Redesigning a minibinder against an Impact N-terminal domain

The site on this target, an Impact N-terminal domain-containing protein from Mycoplasmatota, poses a mixed chemical problem. A strand offers backbone hydrogen bonds, glycine-containing loops offer few side chains to grip, and a helix sets arginines near hydrophobic residues. A binder has to cover the nonpolar patches without stranding the charged and polar groups between them.

Target sequence: MTNFYIDNLIIKKSKFISITYEINNKKEVQEILDKLNVEHKKATHICYAYSLIENGVEIAGFSDDGEPKGTAGKPMYDLLKLKNLFGVLVVVIRYYGGVKLGAGGLVRSYRQASMLTINQILNKGIQDDKNNSRKK

Starting binder sequence: SMSLIERQRAQAEELIRRLRSAGSAEDLKVATQEAKDRFSQFFIDRSDDDDGDYYYDDGGYYYPITEEDIVFLDLLSEIMNVAASLLAELEQ

Predicted starting complex, target first:
């Protein structure tokens, strides 16, 4: 069972669905992406970034899935690193709405969408620490 | 004149005030969606953010995160955190 957080944004008529999964291994990444590709066949792009620690070593990846190179996956991954997050896969699914975003607009859109669900993981961590502090 | 960061903060404060005025969990959920969509759109539409194409040496786009981007993402998070707290109160 894989825990996840979901939210969405509408920017320039495009819908960006943000989903962040807590993952334990790289095999889960492909399983989740395969399922999302079936569930979202009509999506224009399914972009992602992930970061894991296995045996003390980071295993990471990201994809633009047909967006201009560098406008989606890398910005999403950079956000994971800025927030020092591991054991996560963030996915942003875009349904194009007919209004173009420039390359900078795309970068900001993927960051903003990613942040919605990354923020939910960050808040869970804060709540878990608070609960642990009250235990004896 | 107000800087971009000051305008972003003022916009976030206005959206938070609208969230606090919601009278039910249902109204709050609608207001929250409107708030995040509008705040996100405002940042995309800022006039000092003309997005010419930028390239890495290998042909990829390069858009480093700026102080303004970080402030914006923190403000977006604040809006969402207030919304979540208000929803929890209304559903008690």
């Amino acid at each position: 069972m894989t825990n996840f957080y979901i939210d969405n944004l509408i920017i320039k008529k495009s819908k960006f669905i943000s989903i962040t999964y807590e993952i334990n291994n790289k095999k889960e990444v492909q399983e989740i992406l395969d399922k999302l590709n079936v569930e979202h066949k009509k999506a224009t792009h399914i972009c992602y970034a992930y970061s894991l620690i296995e045996n003390g070593v980071e295993i990471a990846g990201f994809s633009d899935d047909g967006e201009p190179k560098g406008t989606a996956g890398k910005p999403m991954y950079d956000l994971l690193k800025l927030k020092n997050l591991f054991g996560v896969l963030v996915v942003v699914i875009r349904y194009y709405g007919g209004v173009k975003l420039g390359a900078g607009g795309l970068v900001r859109s993927y960051r903003q969408a990613s942040m919605l669900t990354i923020n939910q993981i960050l808040n869970k961590g804060i709540q878990d620490d608070k609960n642990n502090s009250r235990k004896k | 004149s107000m800087s971009l960061i000051e305008r972003q903060r003022a916009q976030a404060e206005e959206l938070i005030r609208r969230l606090r005025s919601a009278g039910s969990a249902e109204d709050l959920k609608v207001a929250t969606q409107e708030a995040k969509d509008r705040f996100s759109q405002f940042f995309i539409d800022r006039s000092d953010d003309d997005d010419g194409d930028y390239y890495y040496d290998d042909g990829g786009y390069y858009y480093p995160i700026t102080e303004e981007d970080i402030v914006f993402l923190d403000l977006l998070s604040e809006i969402m955190n207030v919304a979540a707290s208000l929803l929890a109160e209304l559903e008690q």

The 92-residue minibinder met the site with its second and third helices and the long loop between them. All structures and binding changes here were computed by a model, and none was measured. Each variant was built on and compared with the working design, the best so far. Changed residues always belong to the binder, and the partners they touch belong to the target.

Variant 1. Lys36Met + Ile44Tyr + Tyr63Leu + Ile65Val. In helix 2, Lys36 paired with target Asp7 and touched Asn8 and Leu9, while Ile44 lay against Ile11, Gly105 and Arg108. In the loop, Tyr63 covered Gly104 and Val107, and Ile65 touched Arg111. The combination was predicted to impair binding. Met36 lost the strand contacts, Tyr44 shifted toward Lys12 and Leu101, Leu63 left Gly104, and Val65 only grazed Arg111. Several small losses may have added up.

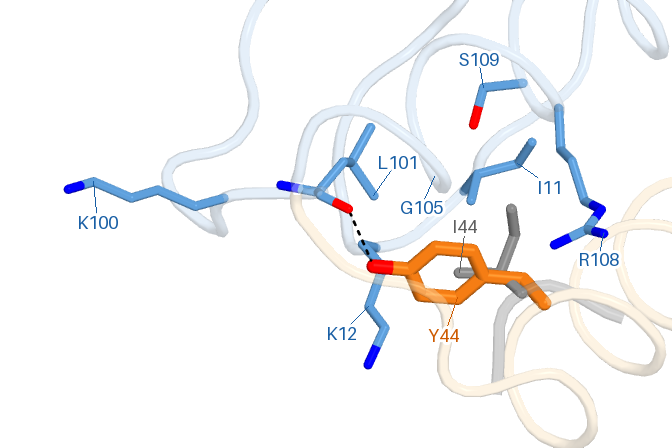
Ile44Tyr near target Ile11, Lys12, Leu101 and Gly105, with the old side chain gray, the new one orange and target residues blue. Dashes in these pictures mark polar contacts in a single prediction; the text follows the consensus of the predictions, so the two can differ.

Variant 2. Tyr63His + Ile65Asp put polar groups where the loop had rested on target Gly104, Val107 and Arg111. Predicted binding stayed about the same. His63 hydrogen-bonded to Arg108 and Asp65 paired with Arg111, but binder Asp69 lost its own salt bridge to Arg111, suggesting an exchange of contacts with no net gain.

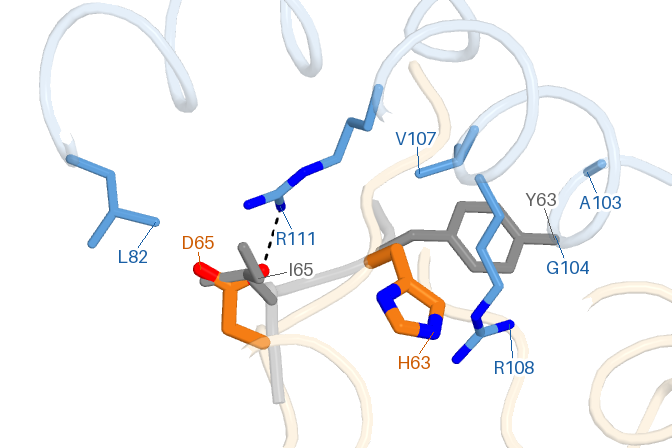
Tyr63His + Ile65Asp beside target Val107, Arg108 and Arg111.

Variant 3. Leu73Phe + Met80Phe enlarged two helix 3 residues, the first touching target Gln112 and Met115, the second Leu116. This variant was expected to be a much weaker binder. Phe73 reached Leu79 and Arg111 but left Gln112, and Phe80 stayed on Leu116. Helix 2 lost packing on Leu9 and Lys12, so the rigid rings may have disturbed how the binder sat.

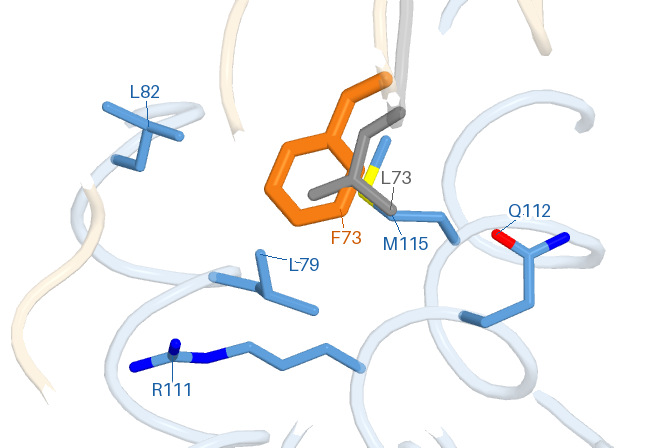
Leu73Phe among target Leu79, Arg111, Gln112 and Met115.

Variant 4. Lys36Tyr + Gln41Ile + Phe43Trp + Asn81Gln. Lys36 and Gln41 had hydrogen-bonded to the target backbone at Asn8 and Lys12, Phe43 lay on Arg108, and Asn81 bonded to Asn119 and Asn123. The changes were predicted to impair binding severely. Tyr36 bonded to Gln112 instead, Ile41 made no lasting contact, Trp43 stayed on Arg108, and Gln81 merely touched Asn123. Binder Asp37 also released Ile10, so lost hydrogen bonding along the strand was a plausible cause.

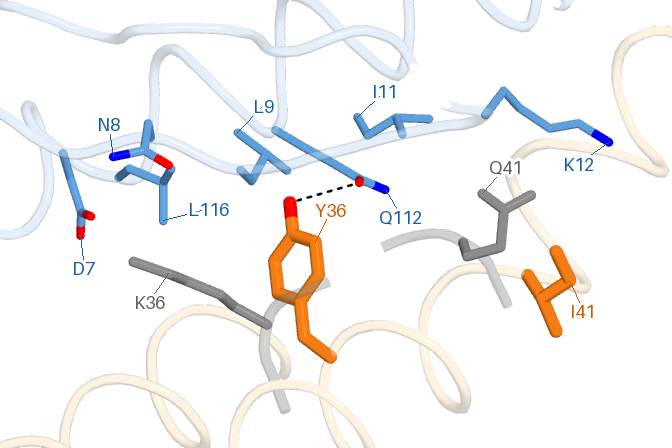
Lys36Tyr + Gln41Ile along target Asp7, Asn8, Leu9 and Lys12.

Variant 5. Lys36Ile + Ser40Gln + Asp58Tyr + Ile65Phe. Lys36 and Asp58 had formed salt bridges with target Asp7 and Lys69, Ser40 touched Leu9, Ile11 and Gln112, and Ile65 touched Arg111. No real change in binding was predicted. Both salt bridges disappeared, but Gln40 bonded to the Gln112 backbone and Phe65 spread onto Asp78, Leu79 and Leu82, which may have compensated.

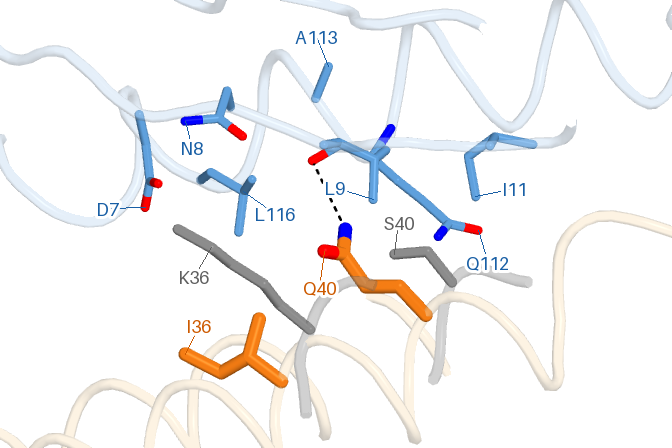
Ser40Gln + Lys36Ile near target Asp7, Leu9, Gln112 and Leu116.

Variant 6. Ser40Asp + Met80Tyr replaced the small residue against target Leu9 and Ile11 and the flexible one on Leu116. A much weaker binder was expected, and the model could not place it reliably. Burying a carboxylate against nonpolar side chains is generally costly, but either change could have been responsible.

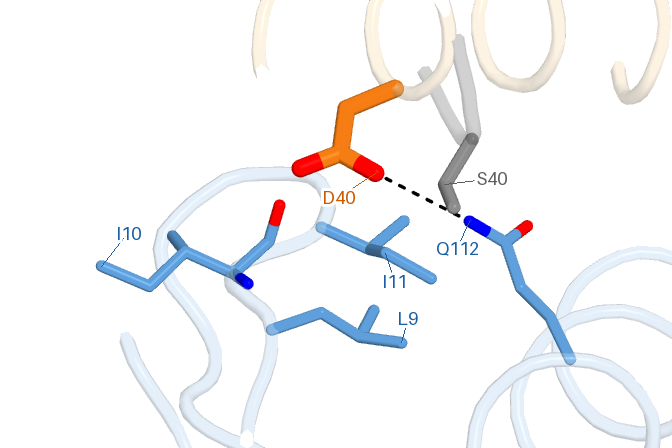
Ser40Asp beside target Leu9, Ile11 and Gln112.

Variant 7. Asp45Pro + Asp69Glu + Leu73Ala + Leu76Glu. The aspartates had paired with target Lys12 and Arg111, and the leucines covered Gln112, Met115 and Leu116. Binding was predicted to be greatly impaired, and the arrangement of the complex was too uncertain to read contacts from. Removing both leucines probably stripped away hydrophobic packing, and proline may have distorted helix 2.

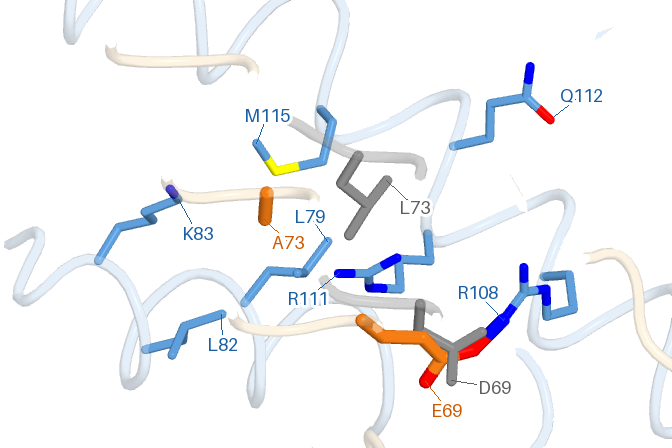
Leu73Ala + Asp69Glu near target Arg111, Gln112 and Met115.

Variant 8. Asp37Glu + Asp45Asn + Asp49Phe + Asp51Trp. Asp37 had bonded to the target's Ile10 backbone and Asp45 paired with Lys12. In the loop, Asp49 had no regular partner, while Asp51 contacted Gly104, Gly105 and Arg108. The variant was expected to bind about as well as the working design. Glu37 only brushed the strand and Trp51 found no stable contact, but Asn45 bonded to Lys12 and Phe49 lay on Arg108. The Asp51 contacts appeared replaceable.

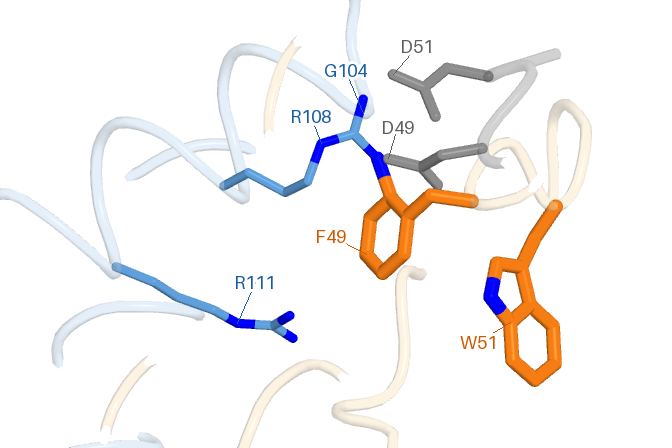
Asp51Trp + Asp49Phe near target Gly104 and Arg108, with the old binder laid onto the new pose.

Variant 9. Asp37Glu + Gln41Glu + Arg46Tyr + Ser77Asp. Asp37 and Gln41 had bonded to the target strand, Arg46 sat near the like-charged Arg108, and Ser77 skimmed Met115 and Asn119. Predicted binding was essentially unchanged. Both glutamates kept the backbone bonds, Tyr46 removed the repulsion without gaining a partner, and Asp77 bonded to Asn119. Lost packing on Leu9 and Ile11 may have offset these gains.

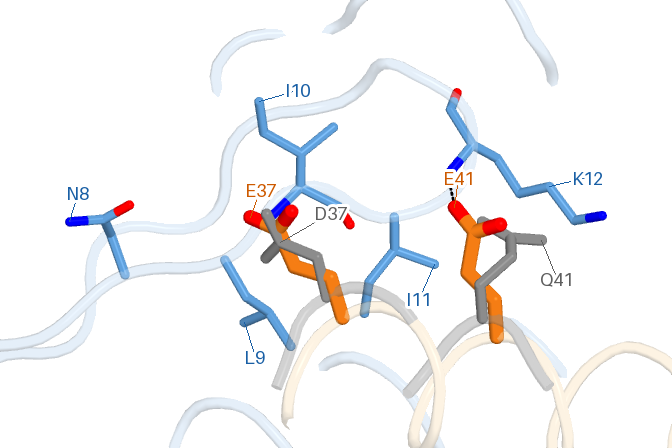
Asp37Glu + Gln41Glu along target Leu9, Ile10 and Lys12.

Variant 10. Phe43Tyr + Pro64Ile + Leu73His + Asp74Glu. Phe43 had rested on target Arg108, Pro64 grazed Arg111, Leu73 covered Gln112 and Met115, and Asp74 paired with Lys83. These changes were predicted to impair binding sharply. Tyr43 gained a hydrogen bond to Arg108, but Ile64 and Glu74 held no partner, and His73 and binder Leu76 both left Gln112. A poorer fit of helix 3 was a likely contributor.

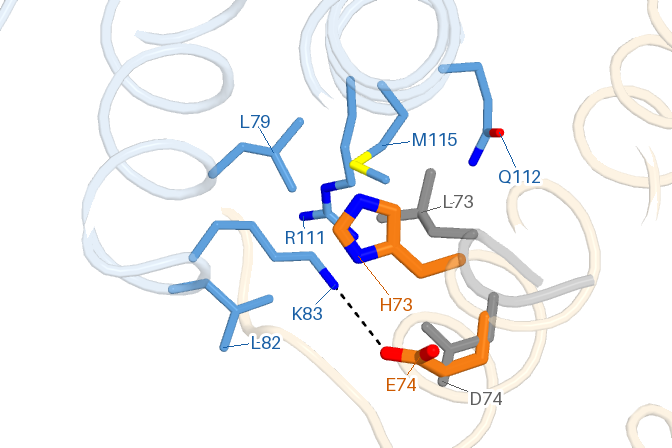
Leu73His + Asp74Glu near target Leu79, Lys83, Gln112 and Met115.

Variant 11. Ile65Glu + Met80Tyr altered the residues lying on target Arg111 and Leu116. The pair was expected to make a far weaker binder. Glu65 formed a salt bridge with Arg111 and Tyr80 still touched Leu116, but helix 2 lost hydrogen bonds to Asn8 and Ile10. Since an acid at 65 had been tolerated in variant 2, suspicion fell on the ring at 80.

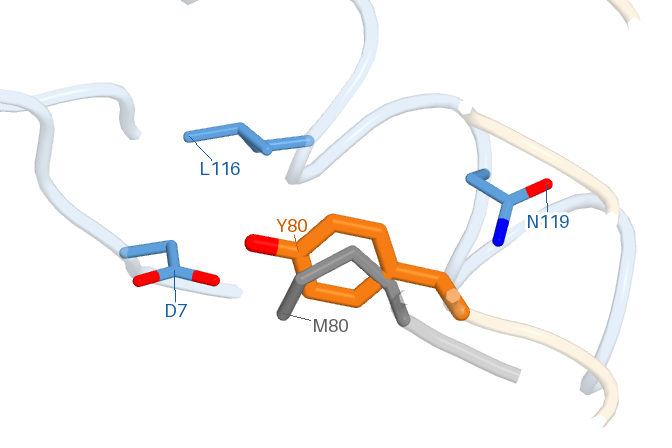
Met80Tyr beside target Asp7, Leu116 and Asn119.

Variant 12. Lys36Glu + Leu73Val reversed the charge paired with target Asp7 and shortened the residue on Gln112 and Met115. The model predicted a large loss of binding. Glu36 now sat near the like-charged Asp7, and Val73 reached only Met115. Repulsion and reduced packing could each have contributed.

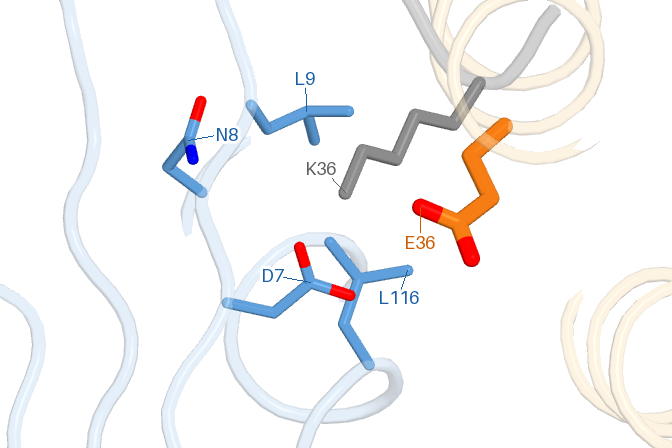
Lys36Glu near target Asp7, Asn8, Leu9 and Leu116.

Variant 13. Gln33Lys + Asp37Glu + Ile65Tyr + Leu73Phe. Gln33 and Asp37 had bonded to target Asn8 and Ile10, while Ile65 and Leu73 lay on Arg111, Gln112 and Met115. A weaker binder was expected. Both rings made broad contacts, with Tyr65 bonding to Arg111 and the backbone of Pro75 and Leu79. However, Lys33, Glu37 and binder Gln41 lost their strand hydrogen bonds. Extra contact on one side apparently did not repay losses on the other.

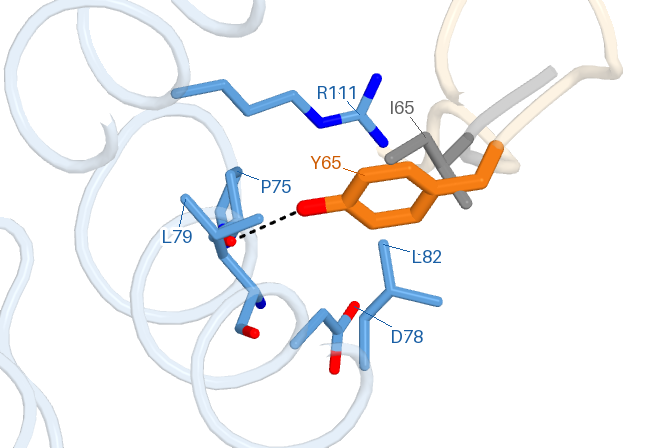
Ile65Tyr among target Pro75, Asp78, Leu79, Leu82 and Arg111.

Variant 14. Leu73Val + Met80Arg changed the helix 3 residues covering target Gln112, Met115 and Leu116. This was predicted to impair binding strongly. Arg80 paired with Asp7 and bonded to Gln120 but abandoned Leu116, and Val73 again touched only Met115. The new salt bridge seemed a poor substitute for the packing lost.

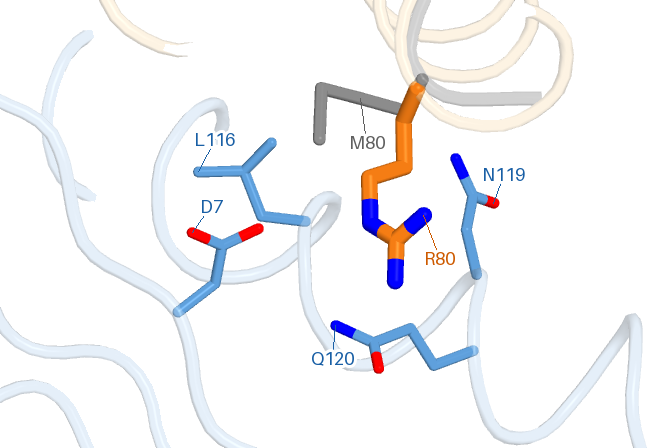
Leu73Val + Met80Arg, showing Met80Arg near target Asp7, Leu116 and Gln120.

Variant 15. Asp37Asn + Tyr63Phe removed a charge beside target Ile10 and a hydroxyl from the ring over Gly104 and Val107. The pair was predicted to improve binding and became the working design. Asn37 kept the Ile10 backbone bond, Phe63 added contact with Ala103, and binder Asp49 paired with Arg108 as Asp51 let go. Both changes may have lowered the cost of shedding water while preserving shape, though neither was tried alone.

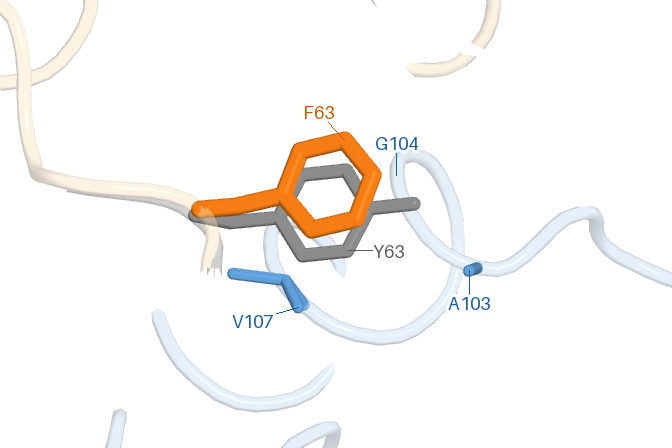
Tyr63Phe over target Ala103, Gly104 and Val107.

Variant 16. Gln33Glu + Asp49Ile + Phe72Tyr + Ser77Glu. Gln33 had bonded to target Asn8, Asp49 paired with Arg108, and Phe72 and Ser77 touched Gln112 and Asn119. The result was expected to be a weaker binder. Tyr72 stayed on Gln112 and Glu77 gained a salt bridge with Lys83, but Ile49 lost its partner and Glu33 sat near Asp7. As in variant 12, an acid facing Asp7 may have been unfavorable.

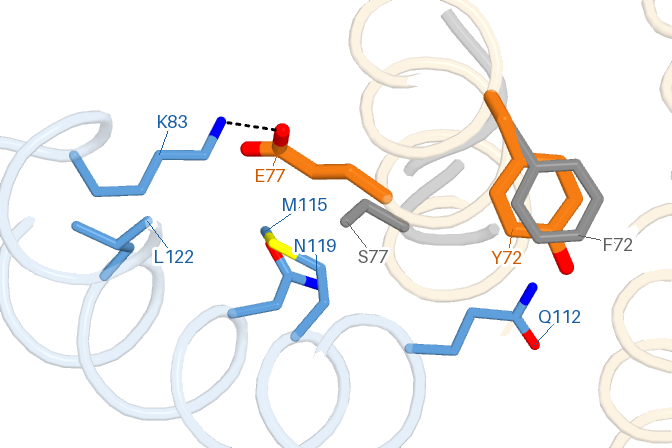
Ser77Glu + Phe72Tyr near target Lys83, Gln112, Met115 and Asn119.

Variant 17. Lys36Leu + Ser40Ala + Tyr61Glu + Phe63Tyr. Lys36 and Ser40 had contacted the target strand, Tyr61 lay on Pro68, Thr71 and Ala103, and Phe63 covered Ala103, Gly104 and Val107. Binding was predicted to hold roughly steady. Ala40 kept its packing on Leu9 and Ile11, but Leu36 and Glu61 made only glancing contacts and Tyr63 left Ala103. The contacts did not explain why so little was lost.

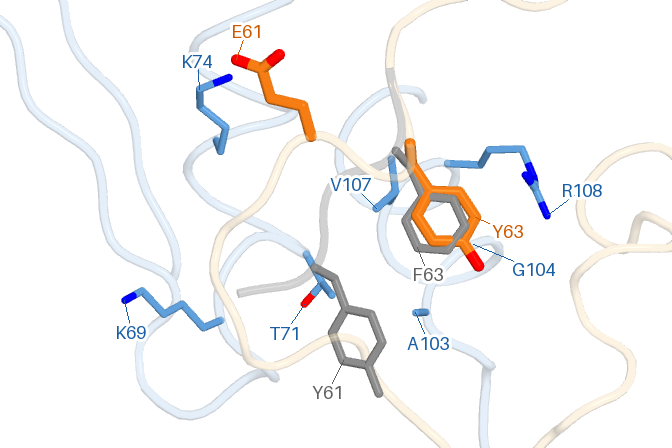
Phe63Tyr + Tyr61Glu near target Lys69, Thr71, Ala103 and Val107.

Variant 18. Ser47Gln + Asp48Pro + Asp51Ala + Phe72Asn changed three loop residues without regular partners, along with the ring on target Gln112. This variant was expected to be a stronger binder and became the working design. Gln47 bonded to Arg108 and Asn72 to Gln112, while Pro48 lightly touched the target and Ala51 stayed free. Binder Asp49 made a backbone bond to Gly104, and binder Asp69 took over its pairing with Arg108. Better polar matching and a stiffer, less acidic loop were possible reasons.

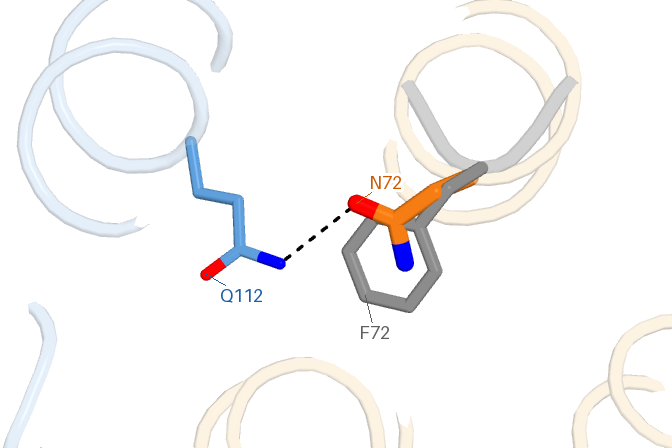
Phe72Asn beside target Gln112.

Variant 19. Arg46Asn + Met80Gln replaced a residue that now had no consistent partner and the one on target Leu116. The predicted effect on binding was negligible. Asn46 stayed free, while Gln80 remained on Leu116 and added hydrogen bonds to Asp7, Asn119 and the Leu116 backbone. Binder Lys36 and Asp49 lost backbone bonds, perhaps canceling the gain. Glutamine's resemblance to methionine in size and flexibility may explain why it was tolerated.

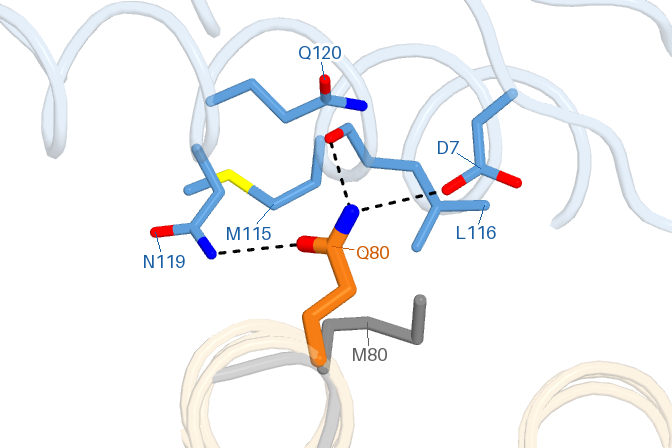
Met80Gln near target Asp7, Leu116 and Asn119.

The best design overall was variant 18, carrying Asp37Asn + Ser47Gln + Asp48Pro + Asp51Ala + Tyr63Phe + Phe72Asn. It was expected to be a much stronger binder than the starting design, and its interface was modelled with confidence.

Final binder sequence: SMSLIERQRAQAEELIRRLRSAGSAEDLKVATQEAKNRFSQFFIDRQPDDAGDYYYDDGGYYFPITEEDIVNLDLLSEIMNVAASLLAELEQ

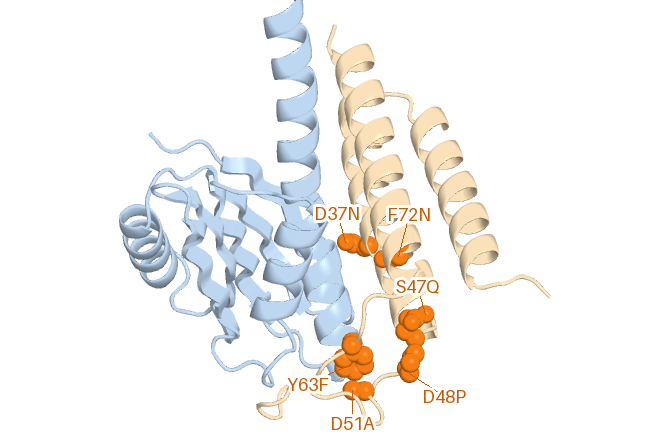
The final complex, with the target pale blue, the binder pale orange and the side chains that differ from the start as orange spheres.

The predictions favored a binder that held the target's strand and helix together, although changes always came in groups and single-position preferences remain inferences. Along target Asn8 to Lys12, they favored hydrogen-bonding side chains such as binder Gln33 and Asn37, with Ser40 and Ile44 packing on Ile11. Lys36 complemented target Asp7 but was replaceable. Over target Ala103 to Val107 they favored Phe63, and beside target Arg108, Arg111 and Gln112 they favored polar partners: Gln47, Asp69 and Asn72.

On target Gln112, Met115 and Leu116, the predictions favored binder Leu73, Leu76 and a flexible, uncharged residue at 80. Every variant that replaced Leu73, or put a ring or arginine at 80, was predicted to bind more weakly. So were those with an acid at binder 33 or 36, near target Asp7, or at 40, against target Leu9 and Ile11. The predictions gave little reward for added bulk or new salt bridges that came at the expense of existing packing and backbone hydrogen bonds.